Researcher: The target is the flagellar assembly protein FliW from Micrococcales: MISSIHFLESLPGLSPATDFDLTSLDDAGLLFSLRGAQDSTRLFAIQPGPYFSEYEPTFGSEVLSALSLDGADDDRRAVLVIVTPSQPDTPATANLLAPLVVNTETGDALQVILEGASWPVRAPLVAA

The starting nanobody, numbered sequentially along its chain, is: EVQLVESGGGLVQAGGSLRLSCVASGIDNGPSFMAWYRQPPGNERDWVATIVVPVPHYADSVKGRFTVSRDNAKNTLYLQMNSLEPEDTATYYCWDPFSEIWGQGTLVTVSS

Predicted complex (target, then binder):
């Protein structure tokens, strides 16, 4: 498992931070903490599949090529979504509109806006 | 300031059950991302279970025997441990990955 992520473009509102240390928060590799390599920025992310079984985002060839991925079925391609922690009356939410695409061999990543899709920015995490 | 206090450990015979509690304070939104780890004597800390509200995840060695749950009104995370085995003997810790704070631990001893 990779231990660091390099975003090819900084995330909105986090410029200029592009390098994050990745820590798995479970042995199944479903929940992660991302901590800015040069600052105190901290994010959380999940693998979306176990939480959103119908979520199958597709990415253009420009995205895949920029990340040195051979195609949509490249085993090195990983998808993560940023999560916001729960509030007392609201479950944790995931940003399904703007997933992170990661090359797990290099650690290079991009946040991709899924234009033309109606995926929510704050999808609640629920049991399947 | 985040504080986590585990309780409920003790001595139990193999096949028995215990319920551990982790009372959290200083967490603004309750225990939404919380984990249980355990440290067997003389060994490293091992992951047991994580809850990413409301979905629990478990280590293979405890699936079907352990259940994590929470009570937001009491700001408490629970670990229900059934069918305990001597290999479950360990100090059990709760952990808040957001604050990176650990509890002090509660000892579980499972005798044969």
């Amino acid at each position: 498992m990779i231990s660091s992520i390099h975003f090819l473009e900084s995330l909105p509102g986090l410029s200029p931070a592009t390098d994050f240390d990745l820590t798995s928060l479970d042995d199944a590799g479903l929940l992660f903490s991302l901590r800015g390599a040069q600052d105190s920025t901290r994010l959380f992310a999940i693998q979306p599949g176990p939480y959103f079984s119908e979520y199958e985002p597709t990415f253009g060839s420009e995205v895949l090529s920029a990340l040195s991925l051979d195609g949509a079925d490249d085993d090195r391609r990983a998808v993560l979504v940023i999560v916001t922690p729960s509030q007392p009356d609201t479950p944790a939410t995931a940003n399904l509109l703007a997933p992170l695409v990661v090359n797990t061999e290099t650690g290079d990543a991009l946040q991709v806006i899924l234009e033309g899709a109606s995926w929510p920015v704050r999808a609640p995490l629920v049991a399947a | 300031e985040v504080q986590l206090v585990e309780s409920g450990g003790g001595l139990v015979q193999a096949g028995g059950s215990l319920r551990l509690s982790c009372v959290a304070s200083g967490i603004d939104n309750g225990p939404s991302f919380m984990a249980w780890y355990r440290q067997p004597p003389g060994n490293e800390r091992d992951w047991v279970a994580t809850i990413v509200v409301p979905v629990p995840h478990y280590a293979d060695s405890v699936k079907g025997r352990f259940t994590v749950s929470r009570d937001n009104a009491k700001n408490t995370l629970y670990l229900q441990m059934n069918s305990l085995e001597p290999e479950d003997t360990a100090t059990y810790y709760c952990w808040d990955p957001f604050s990176e704070i650990w509890g002090q631990g509660t000892l579980v001893t499972v005798s044969s």

All structures and binding outcomes here are computed from modelled interfaces, not measured.

The first candidate changes the nanobody's asparagine 29 to phenylalanine and glutamate 100 to tryptophan. Asn29 touches the target's Ser86, while Glu100 contacts its Arg42 and forms a salt bridge with Arg35. What happens?

Modeller: It ranks worse than the starting design, and the model finds no reliable binding position. Losing the negative charge beside the target's arginines may contribute.

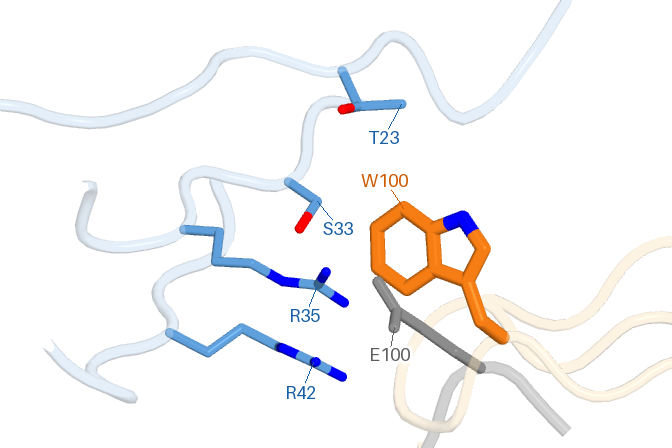
Glutamate 100 to tryptophan near Arg35 and Arg42, with the old side chain gray, the new one orange and target residues blue. Throughout, dashed lines are the polar contacts of just the one model drawn; the text goes by what most predictions agree on, which may be fewer bonds.

Researcher: What about phenylalanine 33 to glycine, valine 52 to phenylalanine and proline 54 to serine? On the target, Phe33 touches Leu31, Val83 and Pro85; Val52 touches Leu31; and Pro54 meets Leu125 and Val126.

Modeller: Predicted binding is weaker, with no dependable pose. Glycine and serine both remove nonpolar surface, and the larger residue at 52 may not fit.

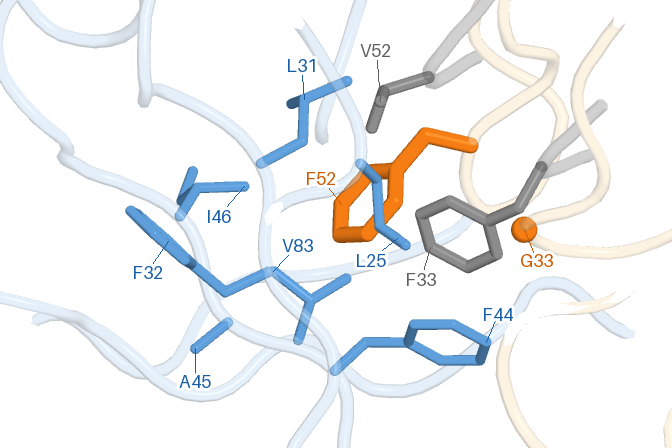
Valine 52 to phenylalanine and phenylalanine 33 to glycine, with target Leu31, Phe44 and Val83.

Researcher: And asparagine 29 to tyrosine with threonine 50 to lysine? Asn29 lies against target Ser86, and Thr50 hydrogen-bonds to the backbone of target Leu25.

Modeller: The pair is computed to be unfavorable, and its placement is uncertain. Long, charged lysine may be a poor replacement for a short hydrogen-bonding side chain.

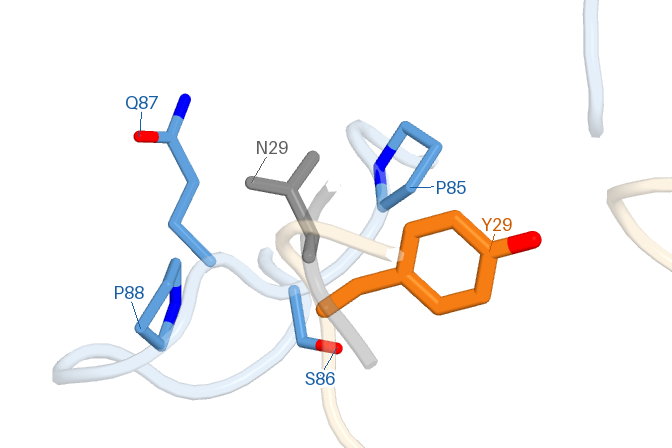
Asparagine 29 to tyrosine beside target Pro85, Ser86 and Gln87.

Researcher: Suppose we change valine 52 to tyrosine, proline 54 to alanine and proline 97 to glutamate. They contact the target's Leu31, Leu125 and Val126, and Leu25, respectively; Pro97 also makes a backbone hydrogen bond to Arg42.

Modeller: This ranks worse, without a trustworthy pose. Crowding at 52 or a charge beside target Leu25 could be responsible.

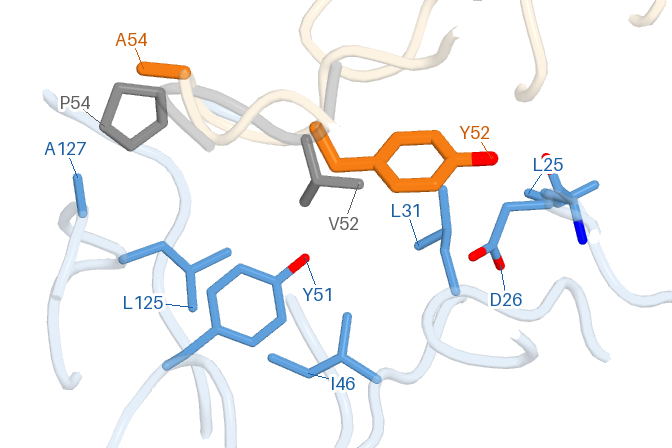
Valine 52 to tyrosine and proline 54 to alanine, overlaid on the earlier pose near target Leu31, Tyr51 and Leu125.

Researcher: How about histidine 57 to asparagine and phenylalanine 98 to leucine? His57 touches target Leu30 and Tyr51, hydrogen-bonding to the latter. Phe98 rests on target Phe44 and makes a backbone hydrogen bond to Arg42.

Modeller: Predicted binding is stronger, so this becomes the current lead. Asn57 keeps the Leu30 contact and the hydrogen bond, and Leu98 keeps both interactions. The nanobody's Trp47 now reaches target Ala28, and Pro54 reaches Ala127. Smaller side chains may let the surfaces settle closer, though neither substitution can be credited alone.

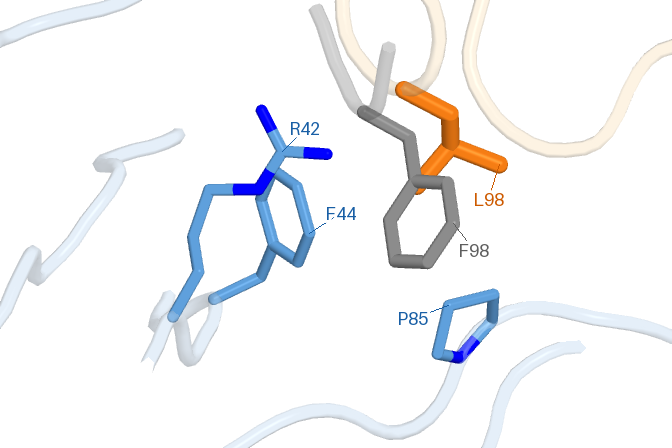
Phenylalanine 98 to leucine beside target Arg42, Phe44 and Pro85.

Researcher: On that lead, take asparagine 29 to histidine and valine 55 to lysine. Asn29 now touches target Pro88, and Val55 contacts Tyr51, Leu125 and Val126.

Modeller: By the model, it is much less likely to bind, and no convincing pose emerges. Lysine's charge may suit that largely nonpolar patch poorly.

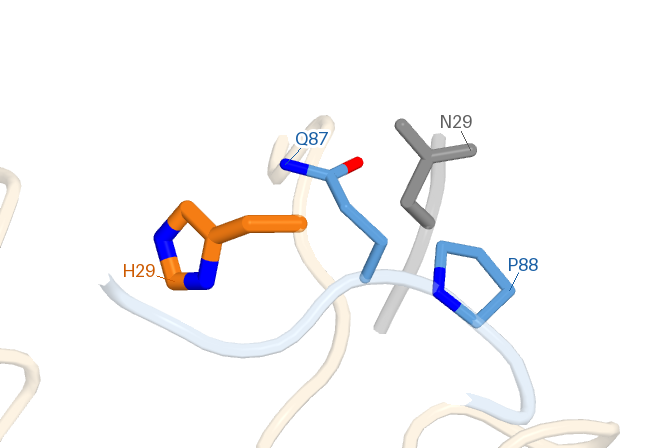
Asparagine 29 to histidine, overlaid on the earlier pose near target Gln87 and Pro88.

Researcher: What of serine 32 to aspartate, proline 54 to tyrosine and proline 97 to leucine? On the target, Ser32 touches Pro85 and hydrogen-bonds to Ser86; Pro54 meets Pro91, Leu125, Val126 and Ala127; and Pro97 touches Leu25.

Modeller: It ranks far better and becomes the current lead, in a shifted pose. Tyr54 lies against target Tyr51 and residues 125 to 127, hydrogen-bonding to the backbones of Tyr51 and Val126. Leu97 spans Leu25 and Leu31, while Asp32 keeps a hydrogen bond to Ser86. The nanobody's Val52 also gains target Asp26 and Leu30, though some contacts elsewhere disappear. Fuller coverage of nonpolar surface probably helps, but the substitutions' shares cannot be separated.

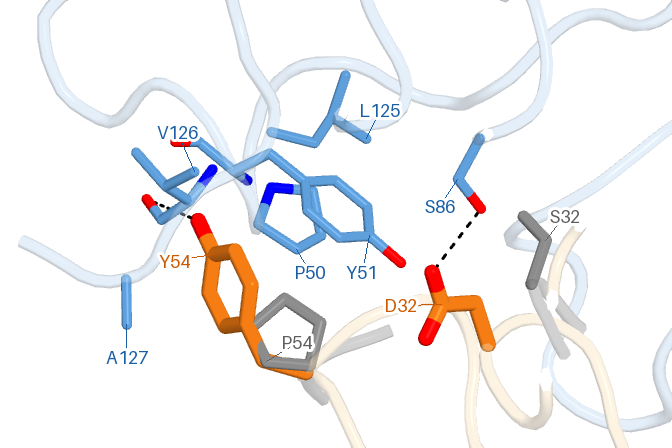
Proline 54 to tyrosine and serine 32 to aspartate, with the old binder overlaid on the new pose near target Tyr51, Ser86 and Val126.

Researcher: From there, consider aspartate 28 to tyrosine, valine 55 to alanine and leucine 97 to tyrosine. Asp28 touches target Gln87, Val55 touches Leu30 and Tyr51, and Leu97 covers Leu25 and Leu31.

Modeller: The combination is computed to be strongly unfavorable. Tyr97 keeps both leucines and adds hydrogen bonds, but Tyr28 has no lasting contact and Ala55 loses Leu30. Those losses may outweigh the additions.

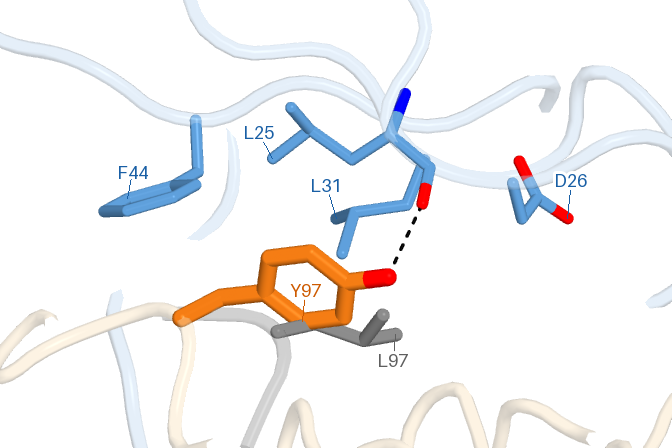
Leucine 97 to tyrosine among target Leu25, Asp26 and Leu31.

Researcher: And aspartate 32 to tryptophan, asparagine 57 to leucine and leucine 98 to aspartate? Asp32 hydrogen-bonds to target Ser86, and Asn57 now touches Ala28. Leu98 contacts Phe44 and Pro85, with its backbone bonded to Arg42.

Modeller: Predicted binding is much weaker, and the model cannot place the nanobody reliably. Burying aspartate against target Phe44 would be costly, and tryptophan may crowd Ser86.

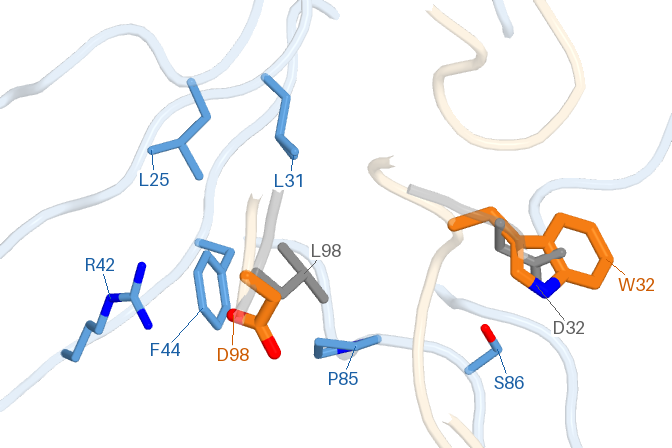
Leucine 98 to aspartate and aspartate 32 to tryptophan, overlaid on the earlier pose near target Phe44, Pro85 and Ser86.

Researcher: Now take phenylalanine 33 to leucine, tyrosine 54 to arginine and glutamate 100 to aspartate. Phe33 touches target Leu31 and Pro85, Tyr54 lies against Tyr51 and residues 125 to 127, and Glu100 pairs with Arg35 and Arg42.

Modeller: That ranks far worse, with no credible pose. Two aromatic rings leave nonpolar surfaces, and aspartate may be too short to reach the arginines.

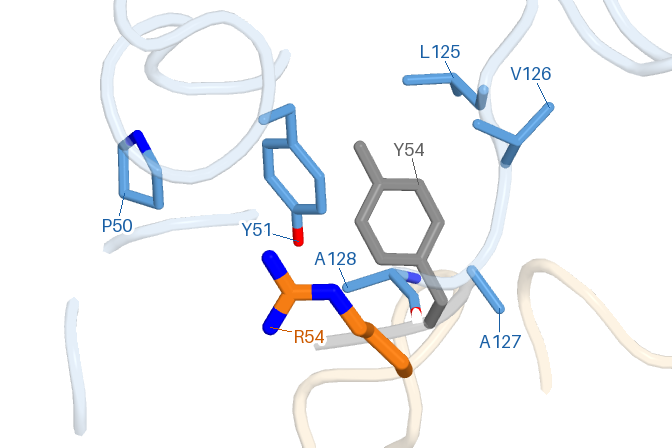
Tyrosine 54 to arginine near target Tyr51, Leu125 and Val126.

Researcher: What about aspartate 28 to serine with leucine 98 back to phenylalanine? Asp28 meets target Gln87; Leu98 meets Arg42, Phe44 and Pro85.

Modeller: The model makes this much less likely to bind. Phe98 keeps those contacts, but Ser28 only grazes the target's loop, and the nanobody's Asn29 loses its backbone hydrogen bond to Ser86. That loop may be held less well, though the contacts hardly explain so large a drop.

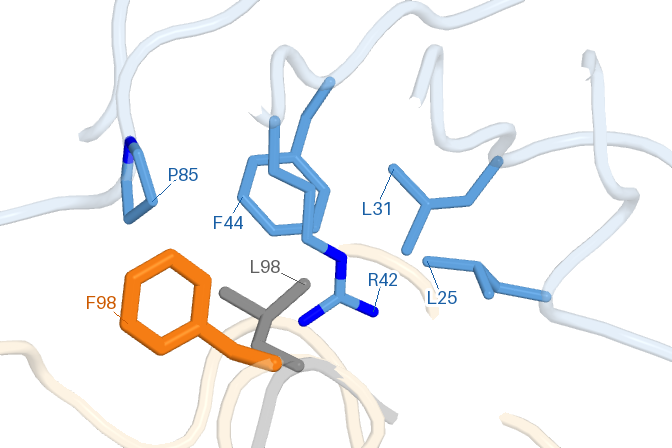
Leucine 98 to phenylalanine beside target Arg42, Phe44 and Pro85.

Researcher: How do tyrosine 54 to arginine, valine 55 to lysine and asparagine 57 to threonine fare? On the target, Tyr54 covers Tyr51 and residues 125 to 127, Val55 touches Leu30 and Tyr51, and Asn57 touches Ala28.

Modeller: They rank worse. Lys55 and Thr57 keep the same partners, but Arg54 touches only Val126. Losing the ring's broad contact is a plausible cause.

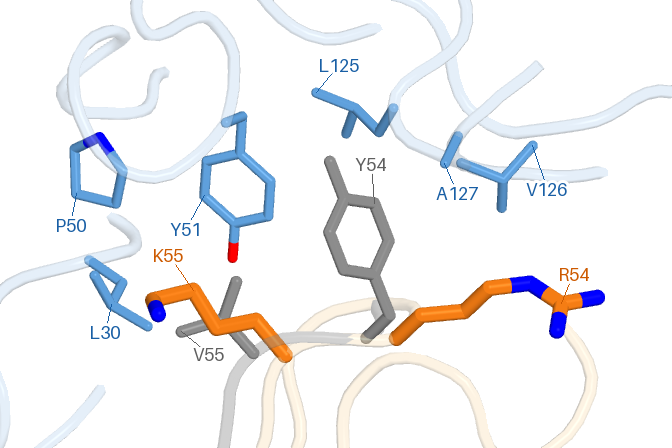
Tyrosine 54 to arginine and valine 55 to lysine near target Leu30, Tyr51 and Val126.

Researcher: And aspartate 28 to tyrosine with asparagine 57 to valine? The old residues touch target Gln87 and Ala28, respectively.

Modeller: Predicted binding is far weaker. Val57 keeps Ala28 and adds Leu30, while Tyr28 again finds no stable partner. That suggests Asp28 matters, although it never changes alone.

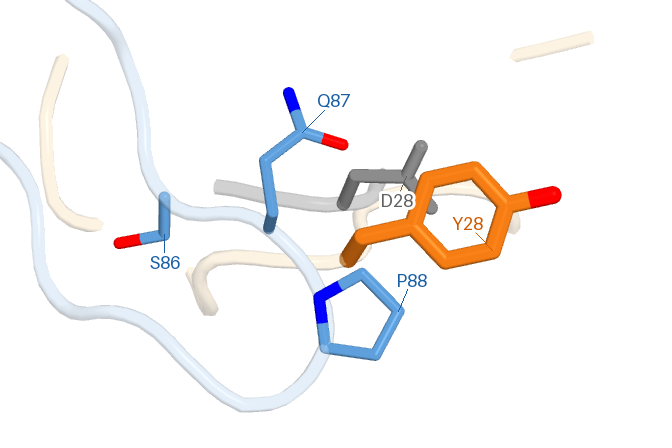
Aspartate 28 to tyrosine near target Ser86, Gln87 and Pro88.

Researcher: Consider proline 31 to valine with tyrosine 54 to phenylalanine. Pro31 has no consistent target contact; Tyr54 rests on Tyr51 and residues 125 to 127 and hydrogen-bonds to the target's backbone.

Modeller: It ranks about the same, so the current lead stays. Val31 also lacks a consistent contact. Phe54 keeps the packing without the hydrogen bonds, suggesting that the ring matters more than the hydroxyl. Glu100 loses its salt bridge to target Arg42 with no evident net cost.

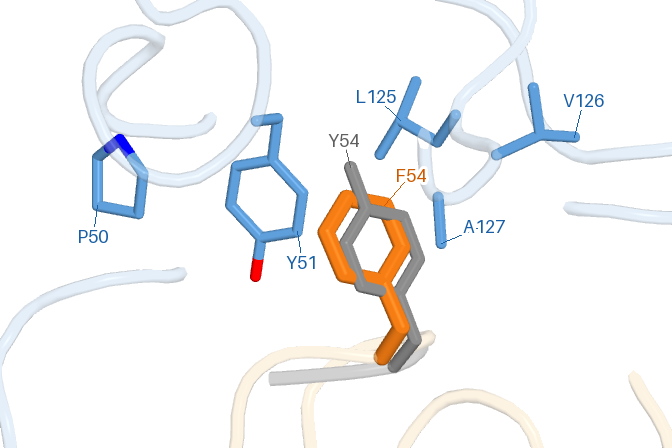
Tyrosine 54 to phenylalanine among target Tyr51, Leu125, Val126 and Ala127.

Researcher: What about asparagine 29 to phenylalanine, tyrosine 54 to leucine and asparagine 57 to alanine? Asn29's backbone bonds to target Ser86, Tyr54 covers Tyr51 and residues 125 to 127, and Asn57 touches Ala28.

Modeller: These are computed to be very unfavorable. Phe29 keeps its bond and adds packing, but Leu54 loses Tyr51 and Leu125, and Ala57 makes only faint contact. The nanobody's Val52 also loses target Asp26 and Leu31. Leucine seems unable to cover what a ring covers.

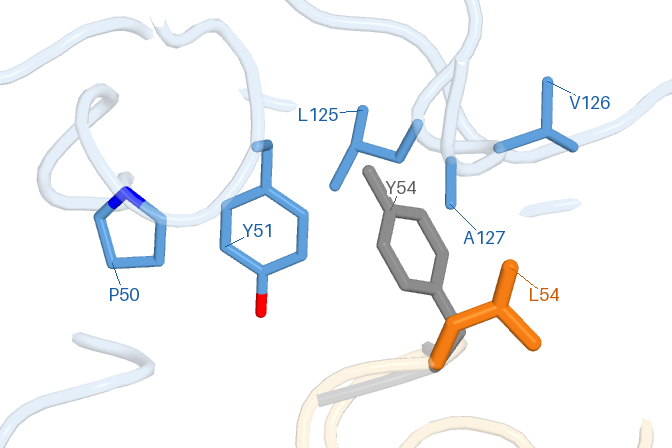
Tyrosine 54 to leucine near target Tyr51, Leu125, Val126 and Ala127.

Researcher: Suppose asparagine 29 to tyrosine accompanies tyrosine 54 to phenylalanine, affecting that bond to target Ser86 and the same Tyr51 patch.

Modeller: Predicted binding is essentially unchanged, and neither is carried forward. Phe54 again preserves the packing. Tyr29 touches target Pro85, while the nanobody's Gly30 takes over the backbone bond to Ser86, which may explain the tolerance.

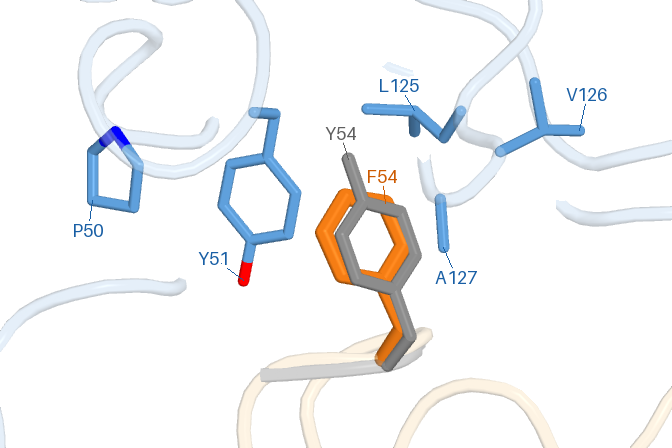
Tyrosine 54 to phenylalanine beside target Pro50, Tyr51 and Val126.

Researcher: And tyrosine 54 to leucine with glutamate 100 to glutamine? Tyr54 occupies the target's Tyr51 patch, and Glu100 pairs with Arg35 and Arg42.

Modeller: This ranks much worse. Leu54 just brushes target Ala127, and neutral Gln100 forms no salt bridges. Both sites probably suffer.

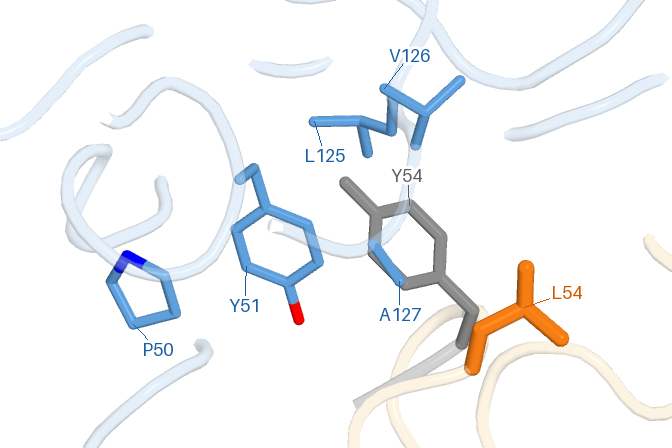
Tyrosine 54 to leucine near target Tyr51, Val126 and Ala127.

Researcher: How about aspartate 28 to valine and valine 52 to tyrosine? Asp28 touches target Gln87. Val52 sits among Asp26, Leu30, Leu31 and Tyr51, with a backbone hydrogen bond to Tyr51.

Modeller: Binding is much less likely, by the model, and the pose is unresolved. Position 52 looks too enclosed for a ring, though losing Asp28 may contribute.

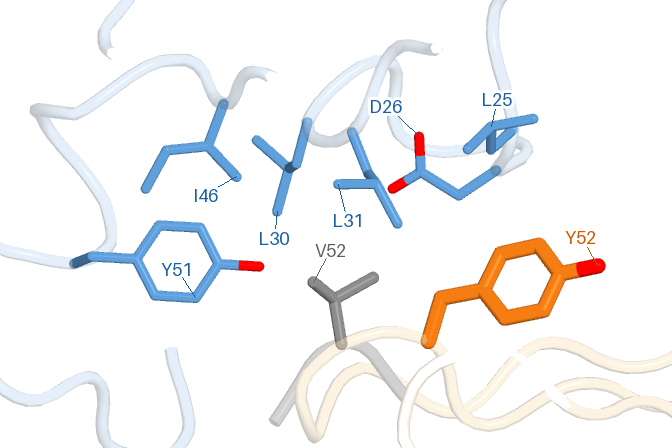
Valine 52 to tyrosine among target Asp26, Leu30, Leu31 and Tyr51.

Researcher: What happens with tyrosine 54 to arginine, leucine 97 to tyrosine and glutamate 100 to arginine? Their present target partners are the Tyr51 patch, Leu25 and Leu31, and Arg35 and Arg42, respectively.

Modeller: The predicted effect is strongly unfavorable. Arg54 makes backbone-directed hydrogen bonds and retains much of the packing, and Tyr97 keeps both leucines. Arg100, however, puts positive charge beside target Arg35, probably turning attraction into repulsion.

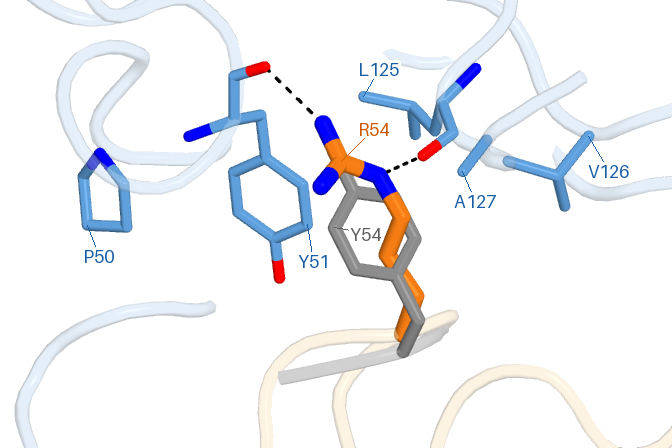
Tyrosine 54 to arginine beside target Tyr51, Leu125 and Val126.

Researcher: Which design ranks best overall?

Modeller: The one carrying serine 32 to aspartate, proline 54 to tyrosine, histidine 57 to asparagine, proline 97 to leucine and phenylalanine 98 to leucine. It ranks far better than the start, with a confidently predicted interface: EVQLVESGGGLVQAGGSLRLSCVASGIDNGPDFMAWYRQPPGNERDWVATIVVYVPNYADSVKGRFTVSRDNAKNTLYLQMNSLEPEDTATYYCWDLLSEIWGQGTLVTVSS

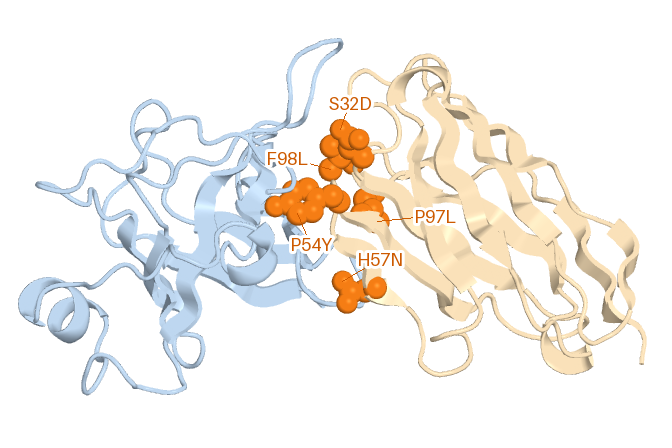
The final complex, with the target pale blue, the binder pale orange and side chains that differ from the start as orange spheres.

Researcher: What does this target want from a binder?

Modeller: The predictions favor an aromatic ring at nanobody position 54, tyrosine or phenylalanine, against target Tyr51 and residues 125 to 127. They favor compact valines at 52 and 55 beside target Leu30 and Tyr51, with Phe33, Leu97 and Leu98 covering the nonpolar surface formed by target Leu25, Leu31, Phe44 and Pro85. On the polar side, they favor Glu100 facing the target's arginines, Asp28 and Asp32 along its Ser86 and Gln87 loop, and Asn57 near its Ala28. Positions 29 and 31 appear more tolerant.

Because substitutions come in groups, these preferences are inferences. The predictions argue against rings at 52, leucine or arginine at 54, charges on the nonpolar patches, and replacing Asp28 or Glu100.